# Fitting an antibody to a small helical surface

The target is UPF0235 protein COX00_01150, from the Parcubacteria group: MKLSVKVLPNAKRSEIVGWLGSALKIKLSAPPMEGRANNELINFLSDFIHCSKSEVTIERGLSGKLKRITLPIDREELDNLLRAYFSGTGS

The starting binder is an antibody Fv: VH: EVQLVESGGGVVQPGGSLRLSCAVSGFTVSSYKMHWVRQAPGKGLDWVSLIRKSDGTKYYADSVKGRFTISRDSSKNSLYLQMNSLRTEDTALYYCAKFTLSSVGDGLTASFIWGQGTMVTVSS VL: DIQMTQSPSSLSASVGDRVTITCRASQSVYKLINWYQQKPGKAPKLLIYVASNLQSGVPSRFSGSGSGTDFTLTISSLQPEDFATYYCQQLNFRSTTFGPGTKVDIK

In silico complex, binder last:
């Protein structure tokens, strides 16, 4: 699937914050430099989904903080993972 | 009424082939992720294969990859497992299963349905 | 691939004992863990889904906890009908894997 992500760099740890409209808001424990933030986003999302890093593709985006990502899962699978993630983080 | 009925098990020599069938009633087979799970006599549960509902993508356990093929036929509302190059370690009771998690409202709900199983014995 | 381990592999307990079974995933599965009970000659029965949710019709003496990689099934007061083998299961979009099982025998 394709997913819009809003990236917030310079966080203490990488984590999913929630939805902002149609974009998933993600904090990254990386500086805002394009290469570092993009690498951390790929690492974080591939670990979250349990897929290879090559299966997570960052497409050239709209703004610097707004990314379009191709993932190897569908929306139902993503929603199930997100539900489990927010339960698991102690919310 | 939901039912999963497996068939096609039997006794076969090593290197042989079998085709397992799972007749599905009470839901459309292509609308859900479907699984094969096996259990050797006196052993644990061993996941074999799944087919995704969305695009029909197929995944296999490493122990069966290249030898087994999962498929479905919406016109017969059935799930299949083609087993080739069978080995003695493939001897097991084979279950057809539906493992569904659904995000409804604020929670996850689960629907886990197993068939009765069909026995496959691979012996020389 | 996500590997699952269980501890202990077997245990002996008396009716009324508190029993704790643990399951560990090789990578975080958040809360996407189910627990099953299986008796000889029968299909597995779902006890707990998504780490801690009690399935309908399952007695309240069963409970589940954990997130990430470490999970626990607890039977607060073991009953005669609880002697069985218990499996954890992780759910992923391309695979599901079971733990090797924990056999609970009468002491």
């Amino acid at each position: 699937m394709k997913l819009s992500v809003k990236v917030l760099p310079n966080a203490k740890r990488s984590e999913i914050v929630g939805w902002l409209g149609s974009a998933l808001k993600i904090k990254l424990s990386a500086p805002p430099m394009e290469g570092r933030a993009n690498n951390e986003l790929i690492n974080f999302l591939s670990d979250f989904i349990h897929c290879s890093k090559s299966e997570v593709t960052i497409e050239r985006g709209l703004s610097g903080k707004l990314k379009r990502i191709t993932l190897p899962i569908d929306r139902e699978e993503l929603d199930n993972l997100l539900r489990a993630y927010f339960s698991g983080t102690g919310s | 009424e939901v039912q999963l009925v497996e068939s096609g098990g039997g006794v076969v020599q090593p290197g042989g082939s079998l085709r397992l069938s799972c007749a599905v009633s009470g839901f459309t087979v292509s609308s859900y992720k479907m699984h094969w799970v096996r259990q050797a006599p006196g052993k644990g549960l061993d996941w074999v294969s799944l087919i995704r509902k969305s695009d029909g993508t197929k995944y296999y356990a490493d122990s069966v990859k290249g030898r087994f093929t999962i498929s479905r036929d919406s016109s017969k509302n059935s799930l299949y497992l083609q087993m080739n190059s069978l080995r003695t370690e493939d001897t097991a009771l084979y279950y057809c299963a539906k493992f569904t998690l659904s995000s409804v409202g604020d929670g996850l709900t689960a629907s886990f349905i197993w068939g009765q199983g069909t026995m496959v014995t691979v012996s020389s | 691939d996500i590997q699952m381990t269980q501890s202990p592999s077997s245990l002996s307990a008396s009716v009324g004992d508190r029993v704790t079974i643990t399951c560990r995933a090789s990578q975080s599965v958040y809360k996407l863990i189910n627990w099953y009970q299986q008796k000889p000659g029968k299909a597995p029965k779902l006890l707990i889904y998504v780490a801690s949710n009690l399935q309908s019709g399952v007695p309240s003496r069963f409970s589940g906890s954990g997130s990430g990689t470490d999970f626990t099934l607890t039977i607060s007061s073991l009953q005669p009908e609880d002697f069985a083998t218990y499996y954890c299961q992780q759910l992923n979009f391309r695979s599901t894997t079971f733990g090797p099982g924990t056999k609970v025998d009468i002491k």

The site is mostly helical. It offers acidic residues (E55, D74, E76, E77), a largely nonpolar patch (F48, I49, I73, L81) beside H50, and a helix face carrying N80, R83 and A84.

Binder residues are labelled heavy or light, and unlabelled residues belong to the target. Numbering runs sequentially along each chain, without an antibody scheme. All structures and binding effects are computed, and none has been tested experimentally. Each trial starts from the best design so far, and its mutations are dropped unless the prediction improves.

## The light-chain loops and heavy CDR3

Q: In trial 1, light Y30 rests against F48 and Y85, and light R94 pairs with E55. Does predicted binding go down after light Y30R/R94Y?

A: Yes, sharply. The model finds no convincing pose, so contacts cannot explain the loss. Replacing a ring with a charge beside two aromatic residues may be costly.

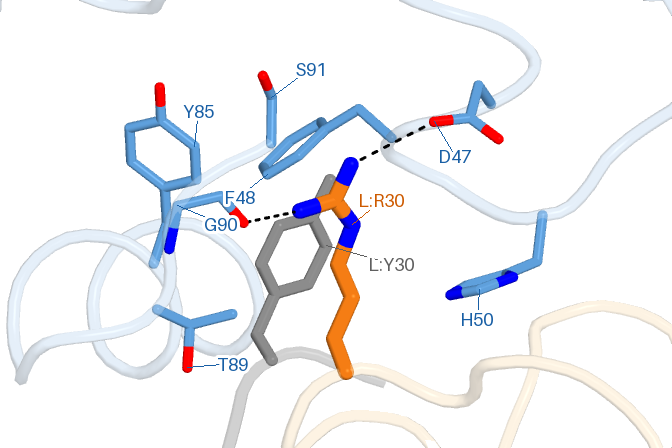
Light Y30R near F48, H50 and Y85, with the old side chain gray, the new one orange and target residues blue. Here and below, any dashes link polar atoms that lie close in one sampled model; a bond that most other predictions lack is treated as absent in the text.

Q: Heavy S103 hydrogen-bonds to N80, and light N92 to the I49 backbone. Is the target predicted to be bound less tightly after heavy S103I/light N92M?

A: No, more tightly, and both mutations are kept. Heavy I103 lies against D79 and R83, light M92 meets H50 and L81, and light Y30 gains a hydrogen bond to the F48 backbone. The added packing seems to outweigh the lost polar bonds.

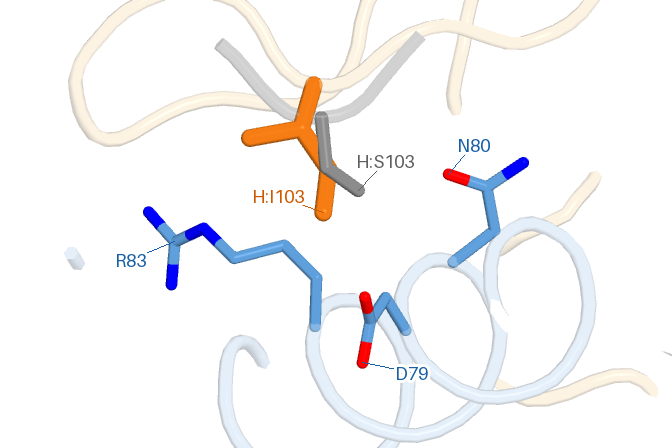
Heavy S103I beside D79, N80 and R83.

Q: Light M92 touches H50 and L81, while light F93 covers I49, I73 and E77. Up, down or flat: predicted binding after light M92I/F93R?

A: Far down, with no reliable pose. Arginine may suit this mostly nonpolar patch poorly, or branched isoleucine may lack methionine's reach.

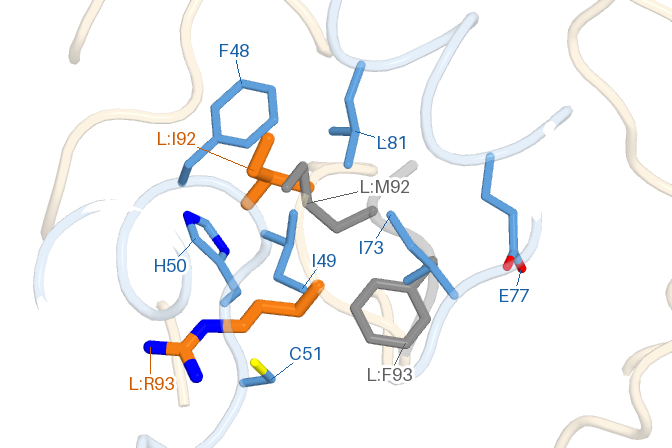
Light M92I/F93R laid onto the earlier design's pose, near I49, H50, I73, E77 and L81.

Q: The backbone of heavy D106 bonds to R83, and heavy L108 sits against N80, R83 and A84. Does heavy D106R/L108S improve predicted recognition?

A: No, it worsens greatly. Neither new residue holds a steady contact. Serine is probably too small to replace leucine, and R83 may repel the arginine.

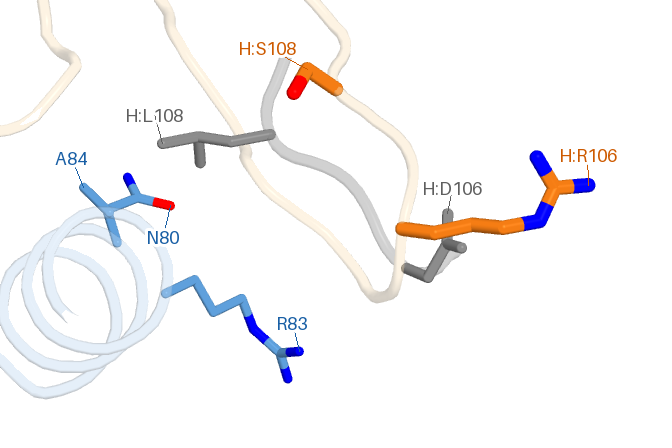
Heavy D106R/L108S near N80, R83 and A84.

## Around E77 and light CDR3

Q: Heavy R52 forms a salt bridge with E77, and light L32 touches A84. Would heavy R52W/light L32V be expected to bind less well than the best design so far?

A: Yes, far less well. The model cannot place this variant confidently. Tryptophan cannot replace the charge pairing, though the shorter valine could also matter.

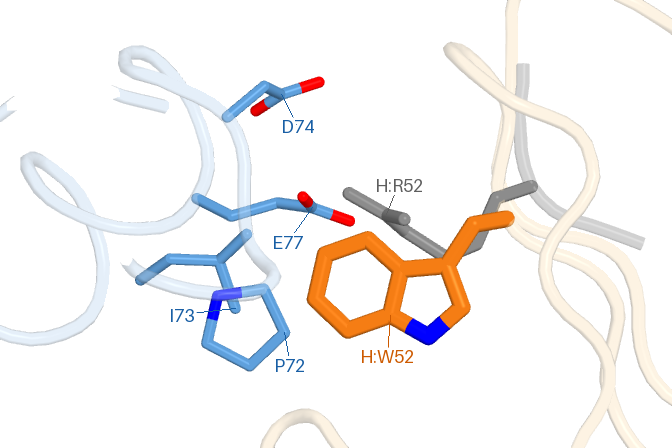
Heavy R52W near P72, I73, D74 and E77.

Q: Light F93 contacts I49, I73 and E77, while light R94 touches C51 and pairs with E55. Does light F93P/R94V reduce the modelled hold on the target?

A: No, the hold becomes firmer, and both mutations carry forward. Light P93 fits against I73, E77 and L81, and light V94 keeps C51 but gives up E55. Heavy K33 gains a salt bridge to E77, suggesting that the smaller residues let neighbouring loops settle better.

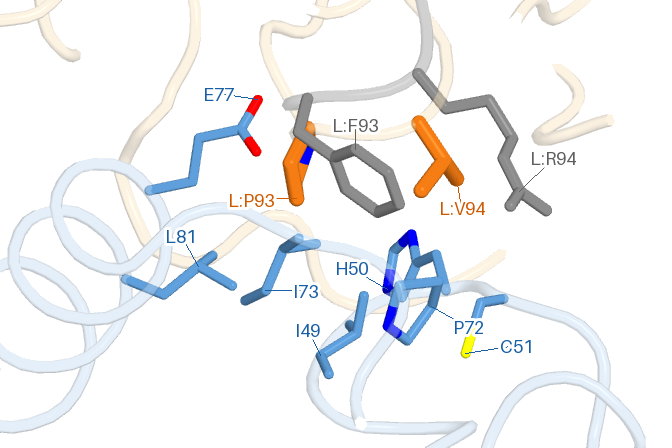
Light F93P/R94V among C51, I73, E77 and L81.

## The helix face and the acidic edge

Q: Heavy L108 leans on N80, R83 and A84, while light K31 grazes S87. Does predicted binding fall after heavy L108T/light K31R?

A: Yes, it falls. Heavy T108 makes no lasting contact, light R31 only brushes the helix, and heavy D106 loses its bond to R83. Lost leucine packing is a plausible cause.

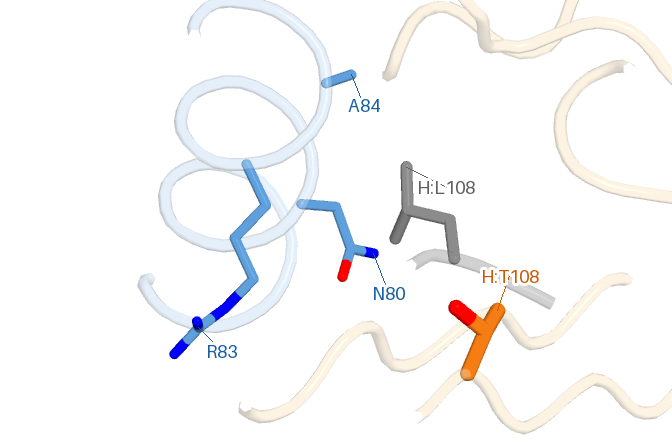
Heavy L108T beside N80, R83 and A84.

Q: Heavy Y59 touches and hydrogen-bonds to E55, while heavy F112 has no steady target contact. Is looser binding predicted after heavy Y59R/F112V?

A: No, tighter, so both mutations stay. Heavy R59 forms a salt bridge with E55, the likeliest source of the gain. Heavy V112 remains off the interface, but could contribute through loop shape.

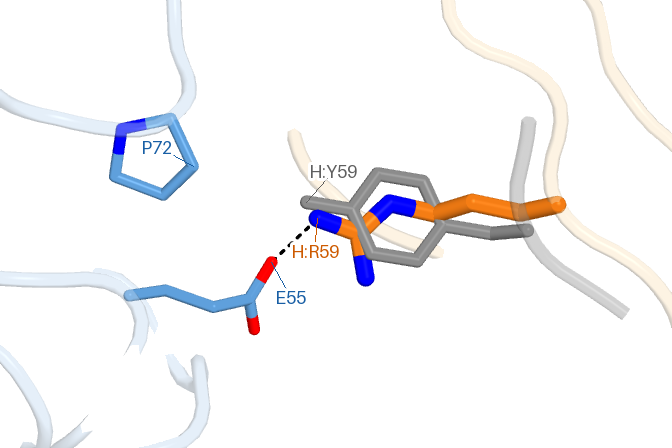
Heavy Y59R near E55 and P72.

Q: Heavy R59 now pairs with E55, and the backbone of heavy L101 bonds to N80. Up, down or flat: modelled binding after heavy R59S/L101Y?

A: Down. Heavy Y101 keeps the backbone bond and adds packing against N80, but heavy S59 loses E55. That fits the idea that this glutamate wants a long, positive partner.

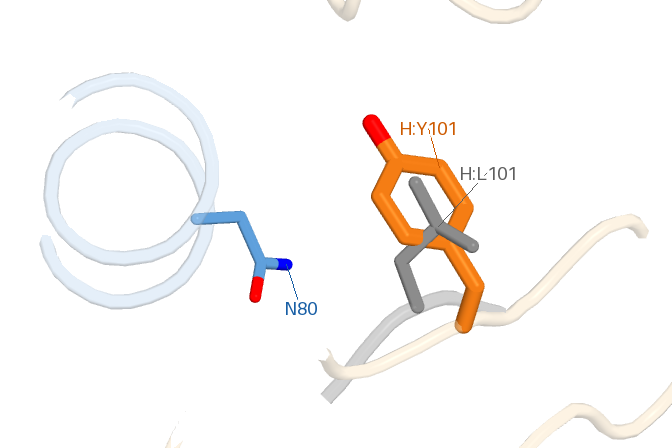
Heavy L101Y beside N80.

Q: Heavy K33 and heavy R52 both form salt bridges with E77, and the arginine also touches I73. Does heavy K33D/R52Y improve computed recognition?

A: No, it becomes much worse. Heavy Y52 merely rests on E77, while heavy D33 puts a negative charge beside it. Two attractions have probably given way to a repulsion.

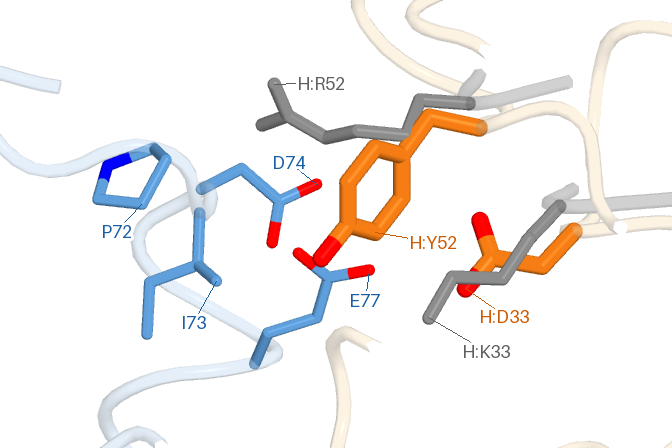
Heavy K33D/R52Y near I73, D74 and E77.

## Along N80, R83 and A84

Q: Heavy L108 spans N80, R83 and A84, while light K31 skims S87 and S91. Would heavy L108V/light K31Y bind less well in the model?

A: Yes, less well. Light Y31 gains packing against A84 and S87, but heavy V108 loses steady contact and heavy R52 loses its E77 salt bridge. Valine is nonpolar like leucine, so reach appears to matter at heavy 108.

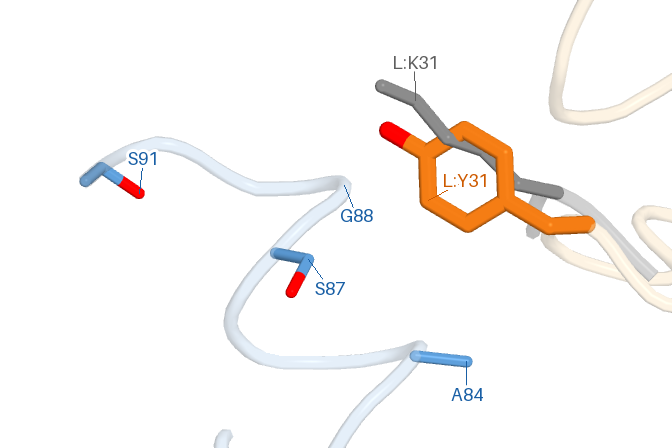
Light K31Y near A84, S87, G88 and S91.

Q: Heavy L101 bonds to N80 through its backbone, and heavy G107 just reaches R83. Does heavy L101Y/G107T weaken the predicted hold?

A: Yes, it weakens. The tyrosine again adds contact with N80, but heavy T107 has no steady partner, and heavy I103, heavy D106 and heavy L108 each lose an interaction. The loop may need glycine's flexibility, or struggle to accommodate the ring.

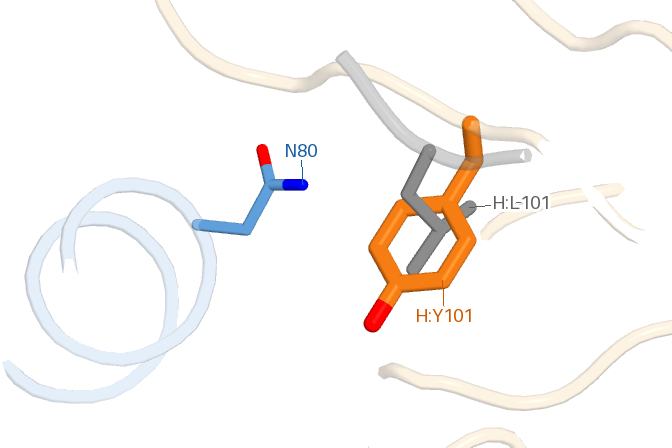
Heavy L101Y next to N80.

Q: Heavy D106 makes a backbone bond to R83, and light L32 rests on A84. Does computed binding drop after heavy D106R/light L32Y?

A: Yes, steeply. Light Y32 packs along the helix and bonds to the N80 and L81 backbones, while heavy R106 scarcely meets R83. Contacts alone do not explain so large a loss, though charge repulsion or crowding might.

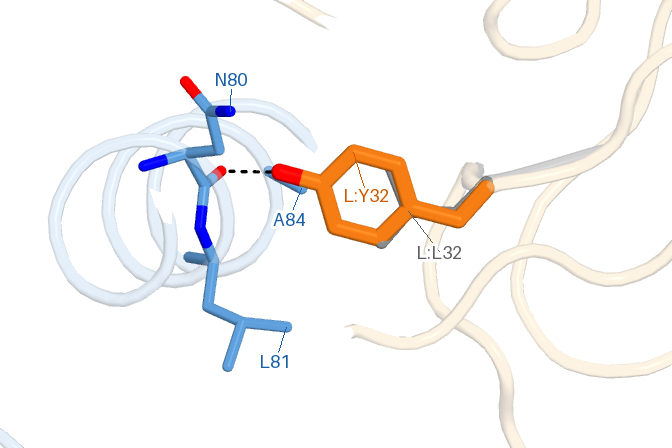
Light L32Y beside N80, L81 and A84.

## From H50 to I73

Q: Heavy L101 has its backbone bond to N80, and light M92 contacts H50 and L81. Is the target expected to be bound less tightly after heavy L101Y/light M92N?

A: Yes, much less tightly. Light N92, the starting residue, keeps H50 but misses L81. Heavy Y101 adds N80 packing while its loop's other contacts shift. Either change could be responsible, since neither is tried alone.

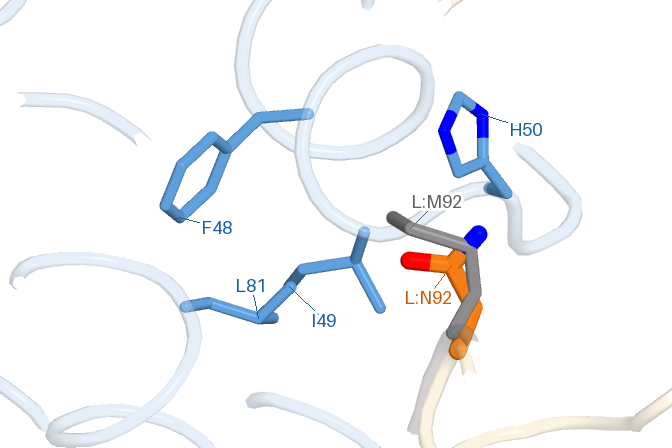
Light M92N near F48, I49, H50 and L81.

Q: Heavy I103 lies against D79 and R83, and light P93 against I73, E77 and L81. Up, down or flat: predicted binding after heavy I103S/light P93F?

A: Far down. Both mutations restore starting residues. Heavy S103 trades its packing for a hydrogen bond to N80, and light F93 touches N80 in place of I73. At least one of the two earlier substitutions seems important.

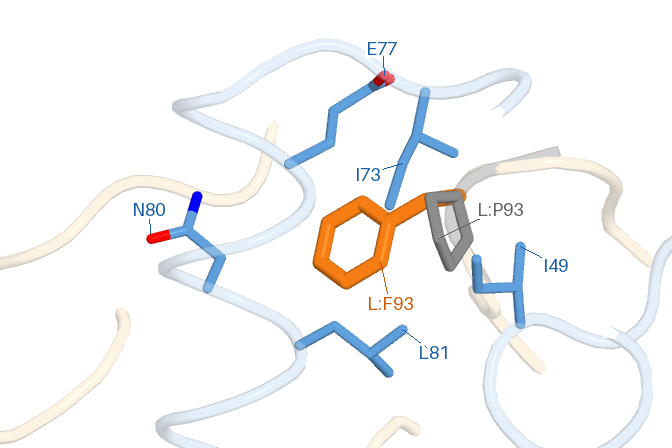
Light P93F among I73, E77, N80 and L81.

Q: Heavy R52 touches I73 and pairs with E77, while light L32 meets A84. Does heavy R52Y/light L32W improve modelled recognition?

A: No, it worsens greatly. Heavy Y52 keeps I73 but loses the salt bridge. Light W32 contacts N80 instead of A84, and light Y30 loses Y85. Lost charge pairing and excess bulk may both contribute.

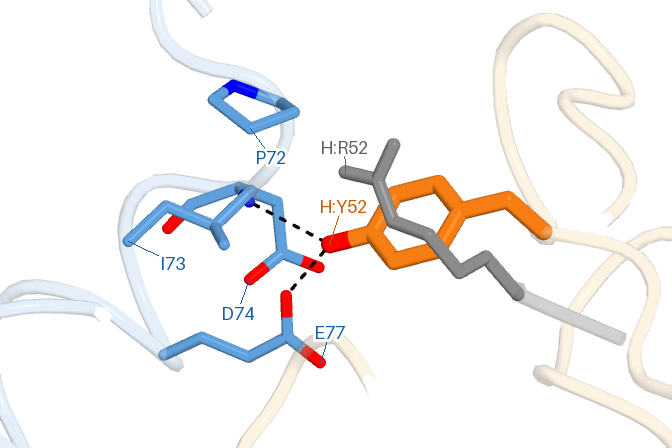
Heavy R52Y near P72, I73, D74 and E77.

## What this target wants

The best design overall carries heavy Y59R/S103I/F112V and light N92M/F93P/R94V. It is predicted to bind far better than the start, with a confidently modelled interface.

Its sequence is: VH: EVQLVESGGGVVQPGGSLRLSCAVSGFTVSSYKMHWVRQAPGKGLDWVSLIRKSDGTKRYADSVKGRFTISRDSSKNSLYLQMNSLRTEDTALYYCAKFTLSIVGDGLTASVIWGQGTMVTVSS VL: DIQMTQSPSSLSASVGDRVTITCRASQSVYKLINWYQQKPGKAPKLLIYVASNLQSGVPSRFSGSGSGTDFTLTISSLQPEDFATYYCQQLMPVSTTFGPGTKVDIK

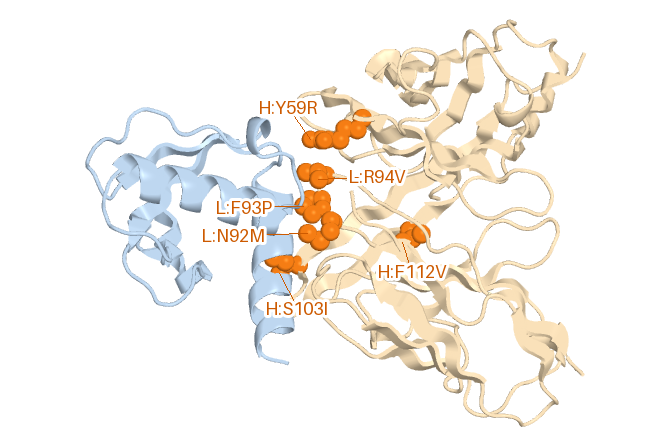
The final complex, with the target pale blue, the binder pale orange and side chains that differ from the start as orange spheres.

The predictions favor positive side chains along the acidic edge: heavy K33 and heavy R52 for E77, heavy K53 for E76, and heavy R59 for E55. On the helix face, they favor aliphatic residues with enough reach, heavy I103 and heavy L108, supported by backbone bonds from heavy L101 and heavy D106. Around the nonpolar patch, they favor aromatic light Y30, medium-sized light L32, flexible light M92, and compact light P93 and light V94.

They disfavor an acid at heavy 33, rings at heavy 52, heavy 101 or light 32, shorter residues at heavy 108, and arginine at heavy 106, light 30 or light 93. Because every trial pairs two mutations, these single-position preferences remain inferences. A new contact is not enough by itself: several variants gain one, lose others nearby and are predicted to bind worse.